The target is a type II peptidyl carrier protein from Streptomycetaceae.

Target sequence: MWDHKFETLLRDRLPGLDADAPLTEDLPLAAFGLDSMATVGLIVAIEEDYGTPLPDDAVTPANFITPGTVWELVSSLDGAGR

Starting nanobody, numbered sequentially along the chain: QVQLQESGGGLVQAGGSLRLSCAASGYTFSILMRGWYRQAPGKEREFVAAILADGTIEYADSVKGRFTISRDNAKNTVYLQMNSLKPEDTAVYYCAAEAEIGGVFYRYWGQGTQVTVSS

Structure prediction before any mutation:
């Protein structure tokens, strides 16, 4: 599905998810600690890894509901697979 | 609406220093992040540094140890202190702010300021 780098990056923003719990595609991120500040931190971390800003229209709450939707966003960027 | 105004760019020799400023005005109460991005000719804009409202700071690997982001909340201003400058740091530097308004995230950009590092 996604690589270890993405999983680590996302788990770092989910204090409510136990380290041994699976990060599943449909996990509701807000329920496990992804509030507005954590979301902005995640956006910055993604942009740091890819070296480019996310498109302005990609910065929307709908893209940060589950690990699956975040991975779809990351995968849709030109150069995301580098 | 948020307006951002950069200043402090210029021409400097390699090894030199510059300090960029970005003043924010308008509806600044919902800002969650302020940052710096840069764009060299023929390249895509890239992340440089950010400071979040909670004080968390992030840097691109290429600038760690040389650049320092800071803020003055009383002036609604963030700064980028750039030391040990290299020719590859030559770019237009843009400040950015990210805000959450009504459950929607918005990103605002300044006009950019040119930094040129000669060898």
């Amino acid at each position: 599905m996604w690589d270890h780098k993405f999983e680590t990056l996302l788990r770092d923003r989910l204090p409510g998810l136990d380290a041994d719990a699976p990060l599943t595609e449909d996990l509701p991120l807000a329920a496990f600690g992804l509030d507005s500040m954590a979301t902005v931190g995640l956006i910055v971390a993604i942009e740091e890894d890819y070296g480019t800003p996310l498109p302005d229209d990609a910065v929307t709450p709908a893209n940060f509901i589950t690990p699956g939707t975040v991975w779809e966003l990351v995968s849709s960027l030109d150069g995301a697979g580098r | 609406q948020v307006q951002l105004q950069e200043s402090g760019g210029g021409l400097v020799q390699a090894g030199g220093s510059l300090r960029l400023s970005c003043a924010a005005s308008g509806y600044t109460f919902s800002i969650l992040m302020r940052g710096w991005y840069r764009q060299a000719p023929g390249k895509e804009r890239e992340f440089v540094a950010a400071i979040l409202a909670d004080g968390t700071i992030e840097y691109a690997d290429s600038v760690k140890g040389r650049f320092t982001i800071s803020r003055d909340n009383a002036k609604n201003t963030v700064y980028l202190q750039m030391n040990s400058l290299k020719p590859e740091d030559t770019a237009v530097y843009y400040c950015a702010a990210e805000a959450e308004i009504g459950g929607v995230f918005y990103r605002y950009w300044g006009q950019g300021t040119q930094v040129t590092v000669s060898s």

Every structure and binding change here is a computer prediction, not a measurement.

In round 1, scoring E58→S + V104→E suggests far better binding than the starting design. In CDR2, E58 pairs with the target's R13 but also sits near its negatively charged E48, and serine gives up both the salt bridge and the likely repulsion. In CDR3, V104 has no lasting partner, whereas glutamate hydrogen-bonds to target T60. Framework residue F47 also gains a backbone hydrogen bond to target G51. Either mutation could be responsible, and both carry forward.

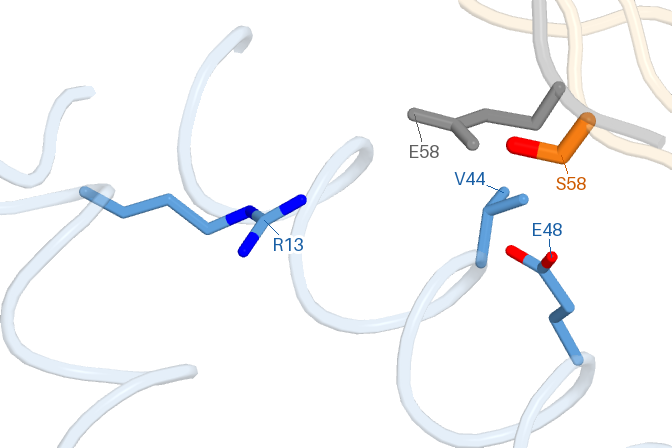
E58→S, with the old side chain in gray, the new one in orange, and target R13, V44 and E48 in blue. Here and below, any dashes link polar atoms that lie close in one sampled model; the description keeps to bonds found in a majority of the models.

In round 2, E104→V + F105→L is expected to weaken the complex. The bond to target T60 disappears. Next door in CDR3, F105 spreads across target S36, T39, V40, V59, T60 and P61, while the smaller leucine reaches only T39 and V40. Neither mutation is kept.

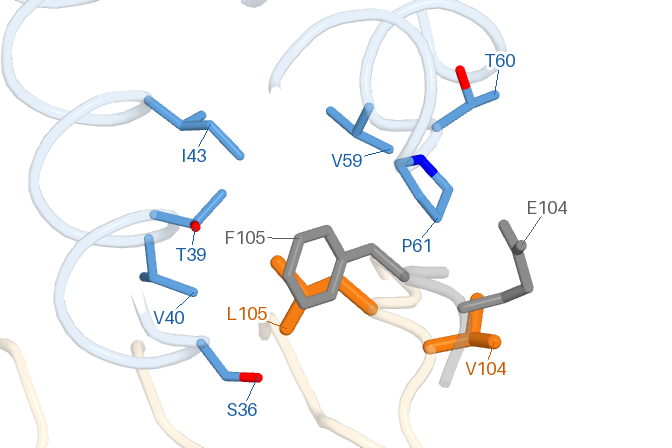
F105→L + E104→V beside target T39, V40, T60 and P61.

Round 3's E98→I + F105→W yields a binder predicted to grip more firmly than the best design so far. At CDR3 position 98, isoleucine keeps the contact with target V40 and adds V59, plausibly suiting these greasy valines better than a charge does. Tryptophan at 105 lets go of target V40 but reaches I43 and F64. Both carry forward.

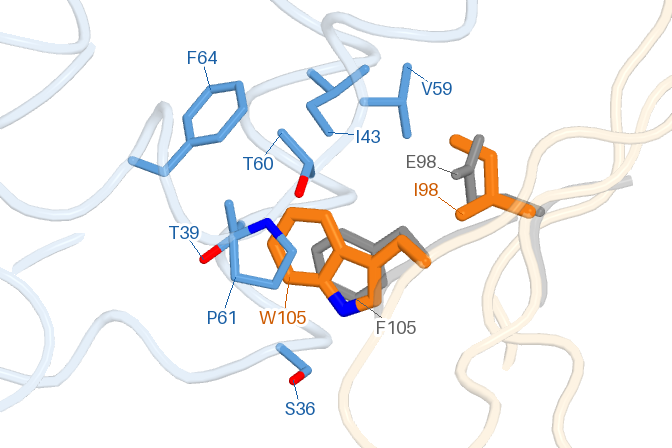
F105→W + E98→I among target I43, V59, P61 and F64.

Round 4 tries Y59→Q + W105→F, which seems to help predicted binding. Binder position 59, in CDR2, only grazes target E48 with either side chain. The restored phenylalanine trades target F64 for V40 and retains I43. The contacts don't clearly explain the gain, though it hints that round 3 owes more to isoleucine than to tryptophan. This becomes the best design so far.

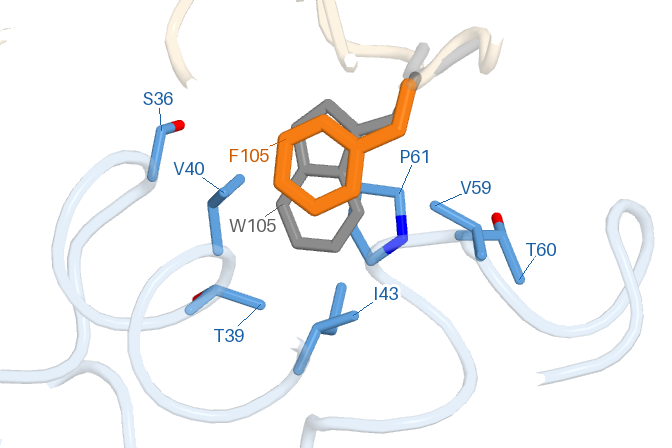
W105→F against target V40, I43, V59 and P61.

Computed affinity after round 5's A50→F + F105→W turns out far lower. Tryptophan makes the same contacts as it does in round 3, so suspicion falls on CDR2 position 50. Both alanine and phenylalanine there touch target V44, but the binder's M33 now loses V44 and its F47 loses the backbone bond to target G51. The bulky ring may be wedging the surfaces apart. The pair is dropped.

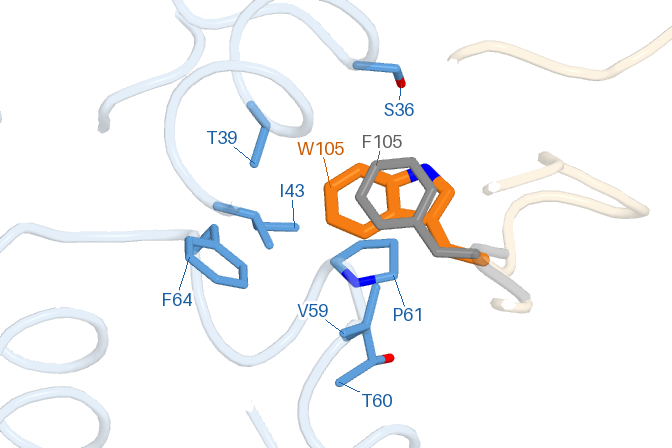
F105→W near target T39, I43, P61 and F64.

Round 6's L32→Y + F105→L variant is modelled as about equally able to bind. In CDR1, tyrosine lies against target S36, M37 and V40, just as leucine does. L105 covers less than the ring it replaces but holds the hydrophobic target residues V40, V59 and P61, which may be enough. The best design so far stays as it is.

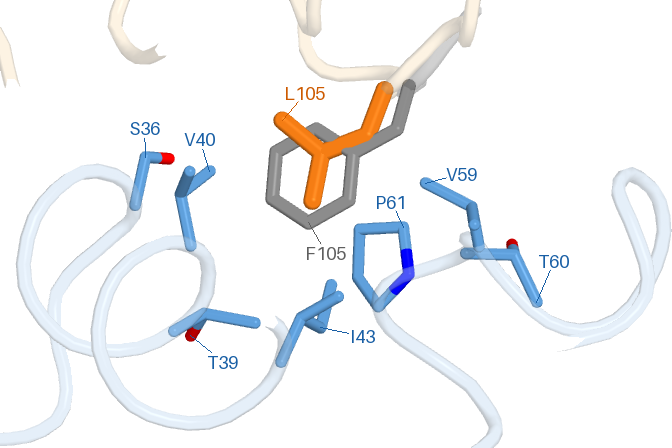
F105→L facing target V40, V59 and P61.

Scoring F105→R + R107→Q in round 7 suggests much poorer binding. R105 hydrogen-bonds to target S36 but leaves V40, I43, T60 and P61, as might be expected of a charge on a largely nonpolar patch. Further along CDR3, glutamine cannot replace R107's salt bridge to target E47. The hydrogen bonds to target G51 and T60 vanish too, and both mutations are discarded.

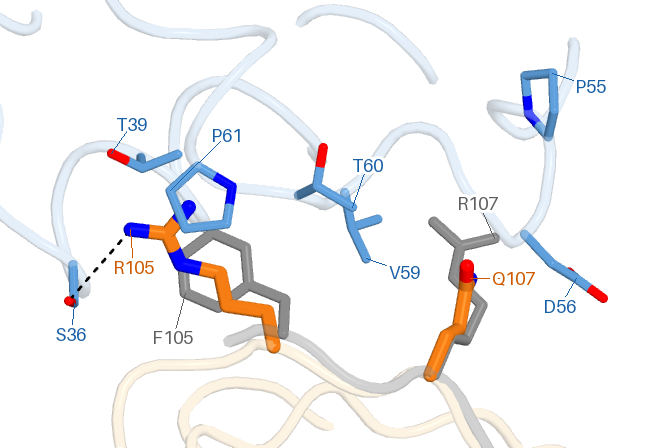
F105→R + R107→Q with target S36, T39, D56 and V59.

In round 8, F105→I + R107→K is expected to loosen the complex. Lysine preserves the salt bridge to target E47 and adds contact with V59. Isoleucine holds the target's loop at V59, T60 and P61 but loses its helix at S36, T39, V40 and I43, the likelier cause of the decline. Neither carries forward.

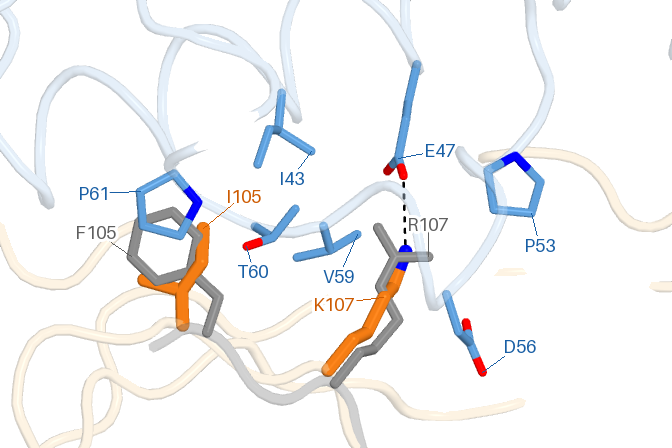
F105→I + R107→K alongside target I43, E47, V59 and P61.

Round 9's A53→G + R107→V gives a predicted grip about as firm as that of the best design so far. Glycine in CDR2 loses most of alanine's contact with target M37. Valine gives up the bridge to target E47 and rests on D56 and V59, so new packing may offset the lost charge pair. The variant is not adopted.

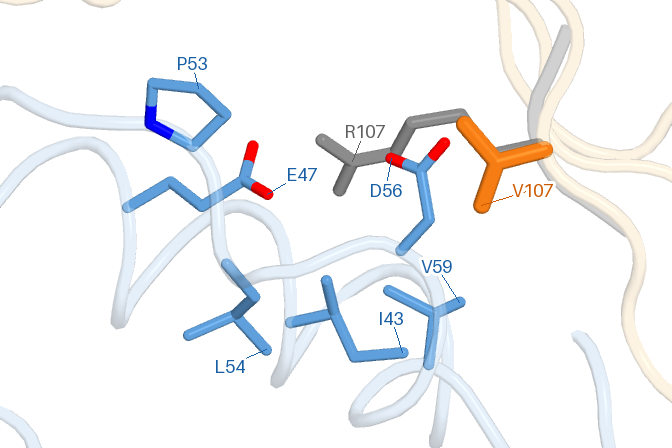
R107→V near target E47, D56 and V59.

Round 10 brings Q59→G + E100→D, which seems not to matter for modelled binding. Binder position 59 still only brushes target E48, and the shorter acid at CDR3 position 100 keeps the hydrogen bond to target S36. Neither is retained.

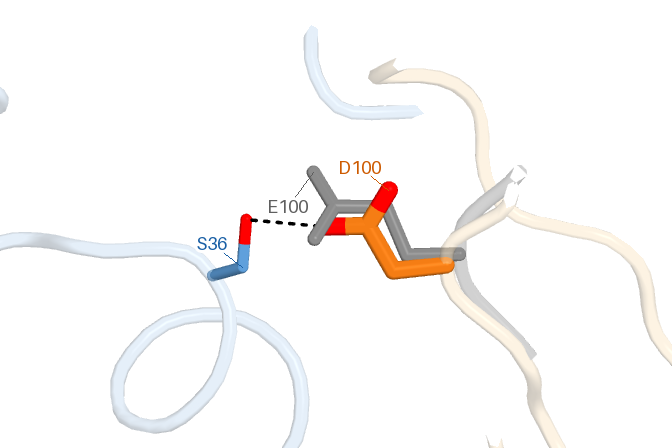
E100→D next to target S36.

With I98→Q + F105→L in round 11, predicted affinity comes out lower. Glutamine touches target V40 but loses V59, like the original glutamate, and leucine sheds target S36, I43 and T60. New bonds from the binder's R107 to target L54 and D56 do not make up the difference. Since L105 is tolerated in round 6, the polar residue at 98 is the stronger suspect. Both are set aside.

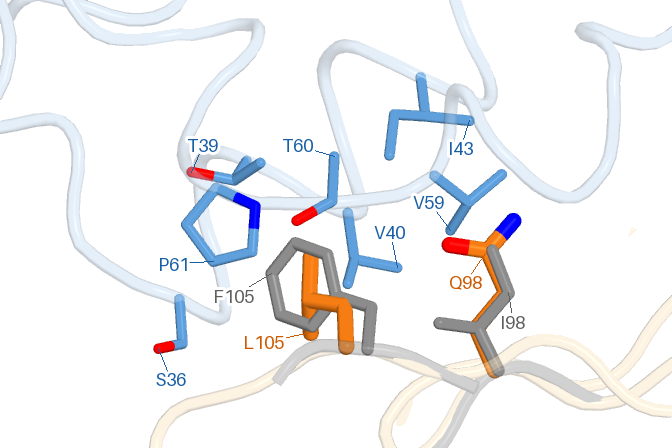
F105→L + I98→Q among target T39, V40, V59 and P61.

Round 12's A53→S + F105→L is predicted to leave the binder about as able to bind as before. Serine makes little of alanine's contact with target M37, and leucine again settles on target V40, V59 and P61. That points to the loss of E104 as the likelier problem in round 2. The best design so far is unchanged.

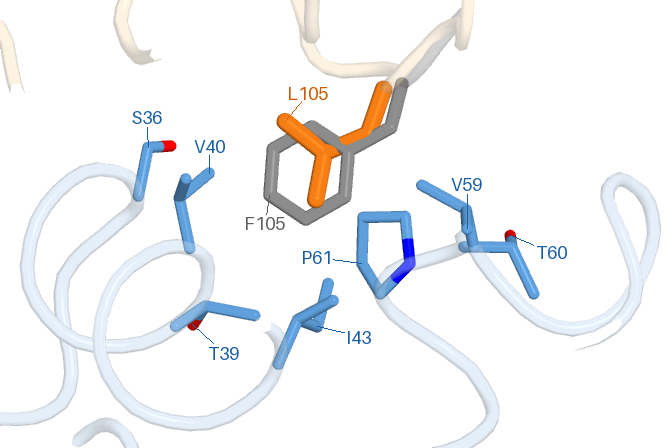
F105→L beside target V40, I43, V59 and P61.

For round 13, scoring I98→L + E104→Y suggests far poorer binding. Leucine keeps target V40 and V59 and adds I43, so its contacts show no obvious fault. Tyrosine forfeits the hydrogen bond to target T60 and merely skims P61, while the binder's F105 also loses T60. This again suggests that E104 matters, though leucine's different shape may contribute. The pair is rejected.

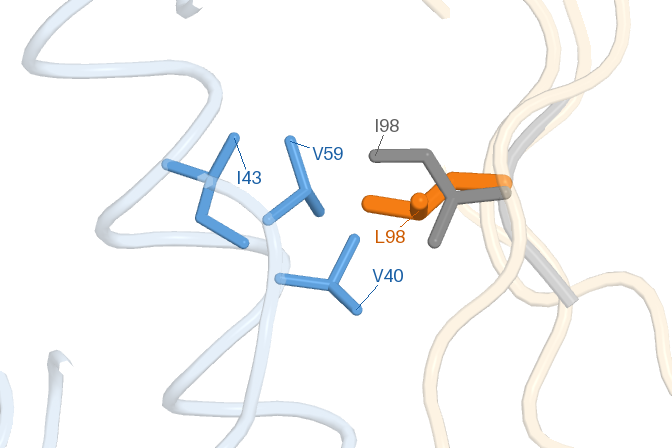
I98→L against target V40, I43 and V59.

In round 14, L32→V + R107→F is expected to weaken the complex greatly. The shorter V32 no longer reaches target S36. F107 exchanges the bridge to target E47 for contact with D56 and V59, as valine does harmlessly in round 9. Here, however, binder F47, I98 and W109 also lose their respective holds on target G51, V59 and P53. The ring's bulk may shift the binder, although V32 could share the blame. Neither is kept.

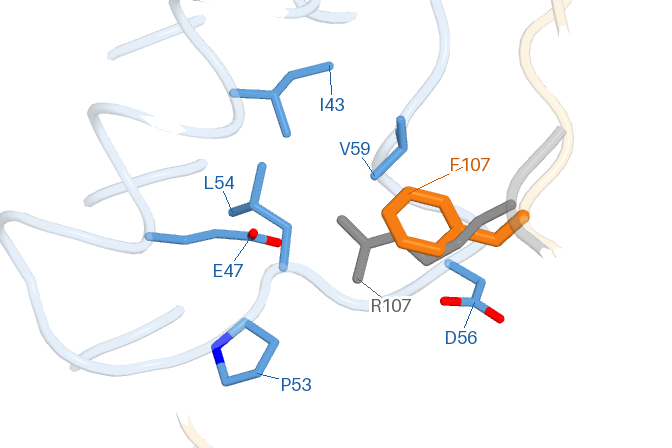
R107→F with target E47, P53, D56 and V59.

Round 15's L52→Q + Q59→H yields a binder computed to hold on about as firmly as the best design so far. In CDR2, L52 has only glancing contacts, whereas glutamine lies against target M37 and hydrogen-bonds to its backbone. That bond may only repay the cost of taking a polar group out of water. H59, like glutamine, hardly meets target E48. The variant is passed over.

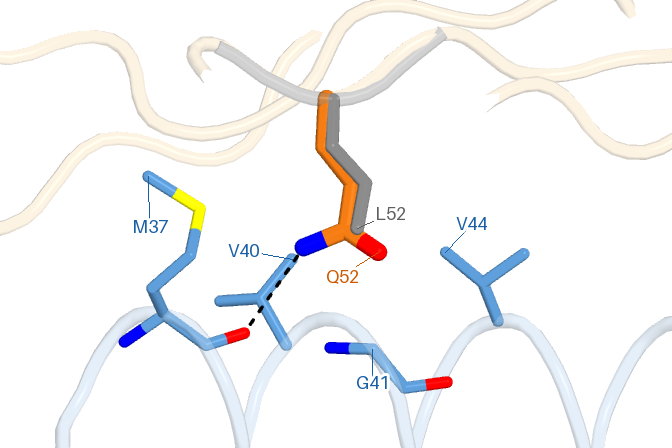
L52→Q near target M37, V40, G41 and V44.

Round 16 tests D54→N + R107→V, which appears to make little difference to predicted binding. Asparagine in CDR2 sits more closely on target M37 than aspartate does, and V107 again swaps the bridge to target E47 for contact with D56 and V59. Neither carries forward.

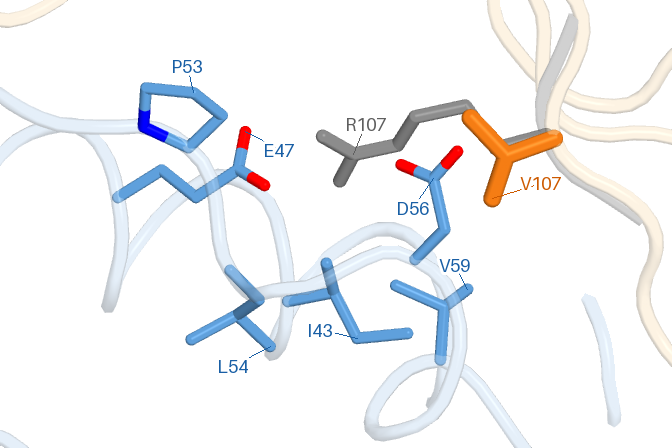
R107→V beside target I43, E47, D56 and V59.

The overall best is the round 4 design, which carries E58→S + Y59→Q + E98→I + V104→E and is predicted to bind far better than the start.

Final sequence: QVQLQESGGGLVQAGGSLRLSCAASGYTFSILMRGWYRQAPGKEREFVAAILADGTISQADSVKGRFTISRDNAKNTVYLQMNSLKPEDTAVYYCAAIAEIGGEFYRYWGQGTQVTVSS

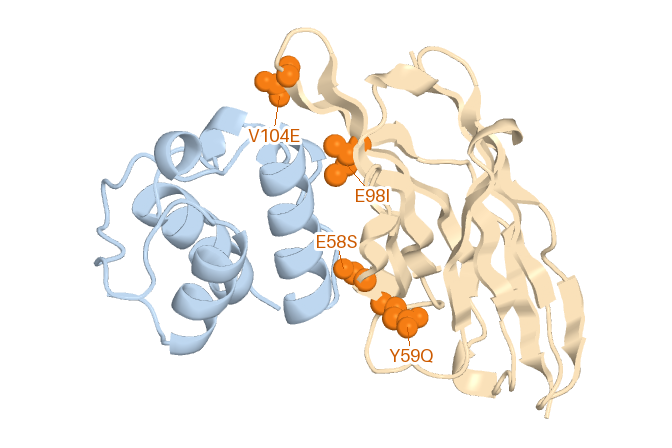
The final complex, with the target in pale blue, the binder in pale orange, and side chains that differ from the start as orange spheres.

The predictions favor a binder whose CDR3 covers the target's V40, I43, V59 and P61 with hydrophobic side chains: isoleucine at 98 and phenylalanine at 105, where leucine is sometimes tolerated. At the rim, they favor glutamate at 104 to bond with target T60, and accept either acid at 100 for target S36. Position 107 can take arginine, pairing with target E47, or a compact valine. Elsewhere, binder L32, M33 and a small A50 line the target's helix from S36 to V44, while framework Y37, R45, F47 and W109 hold the stretch from E47 to D56. Binder positions 52, 53, 54 and 59 look permissive.

Because the mutations come in pairs, the warnings are inferences. The predictions lean against bulk at binder positions 50 and 107, a polar residue at 98, a charge or isoleucine at 105, valine or tyrosine at 104, and an acid at 58 next to the target's E48.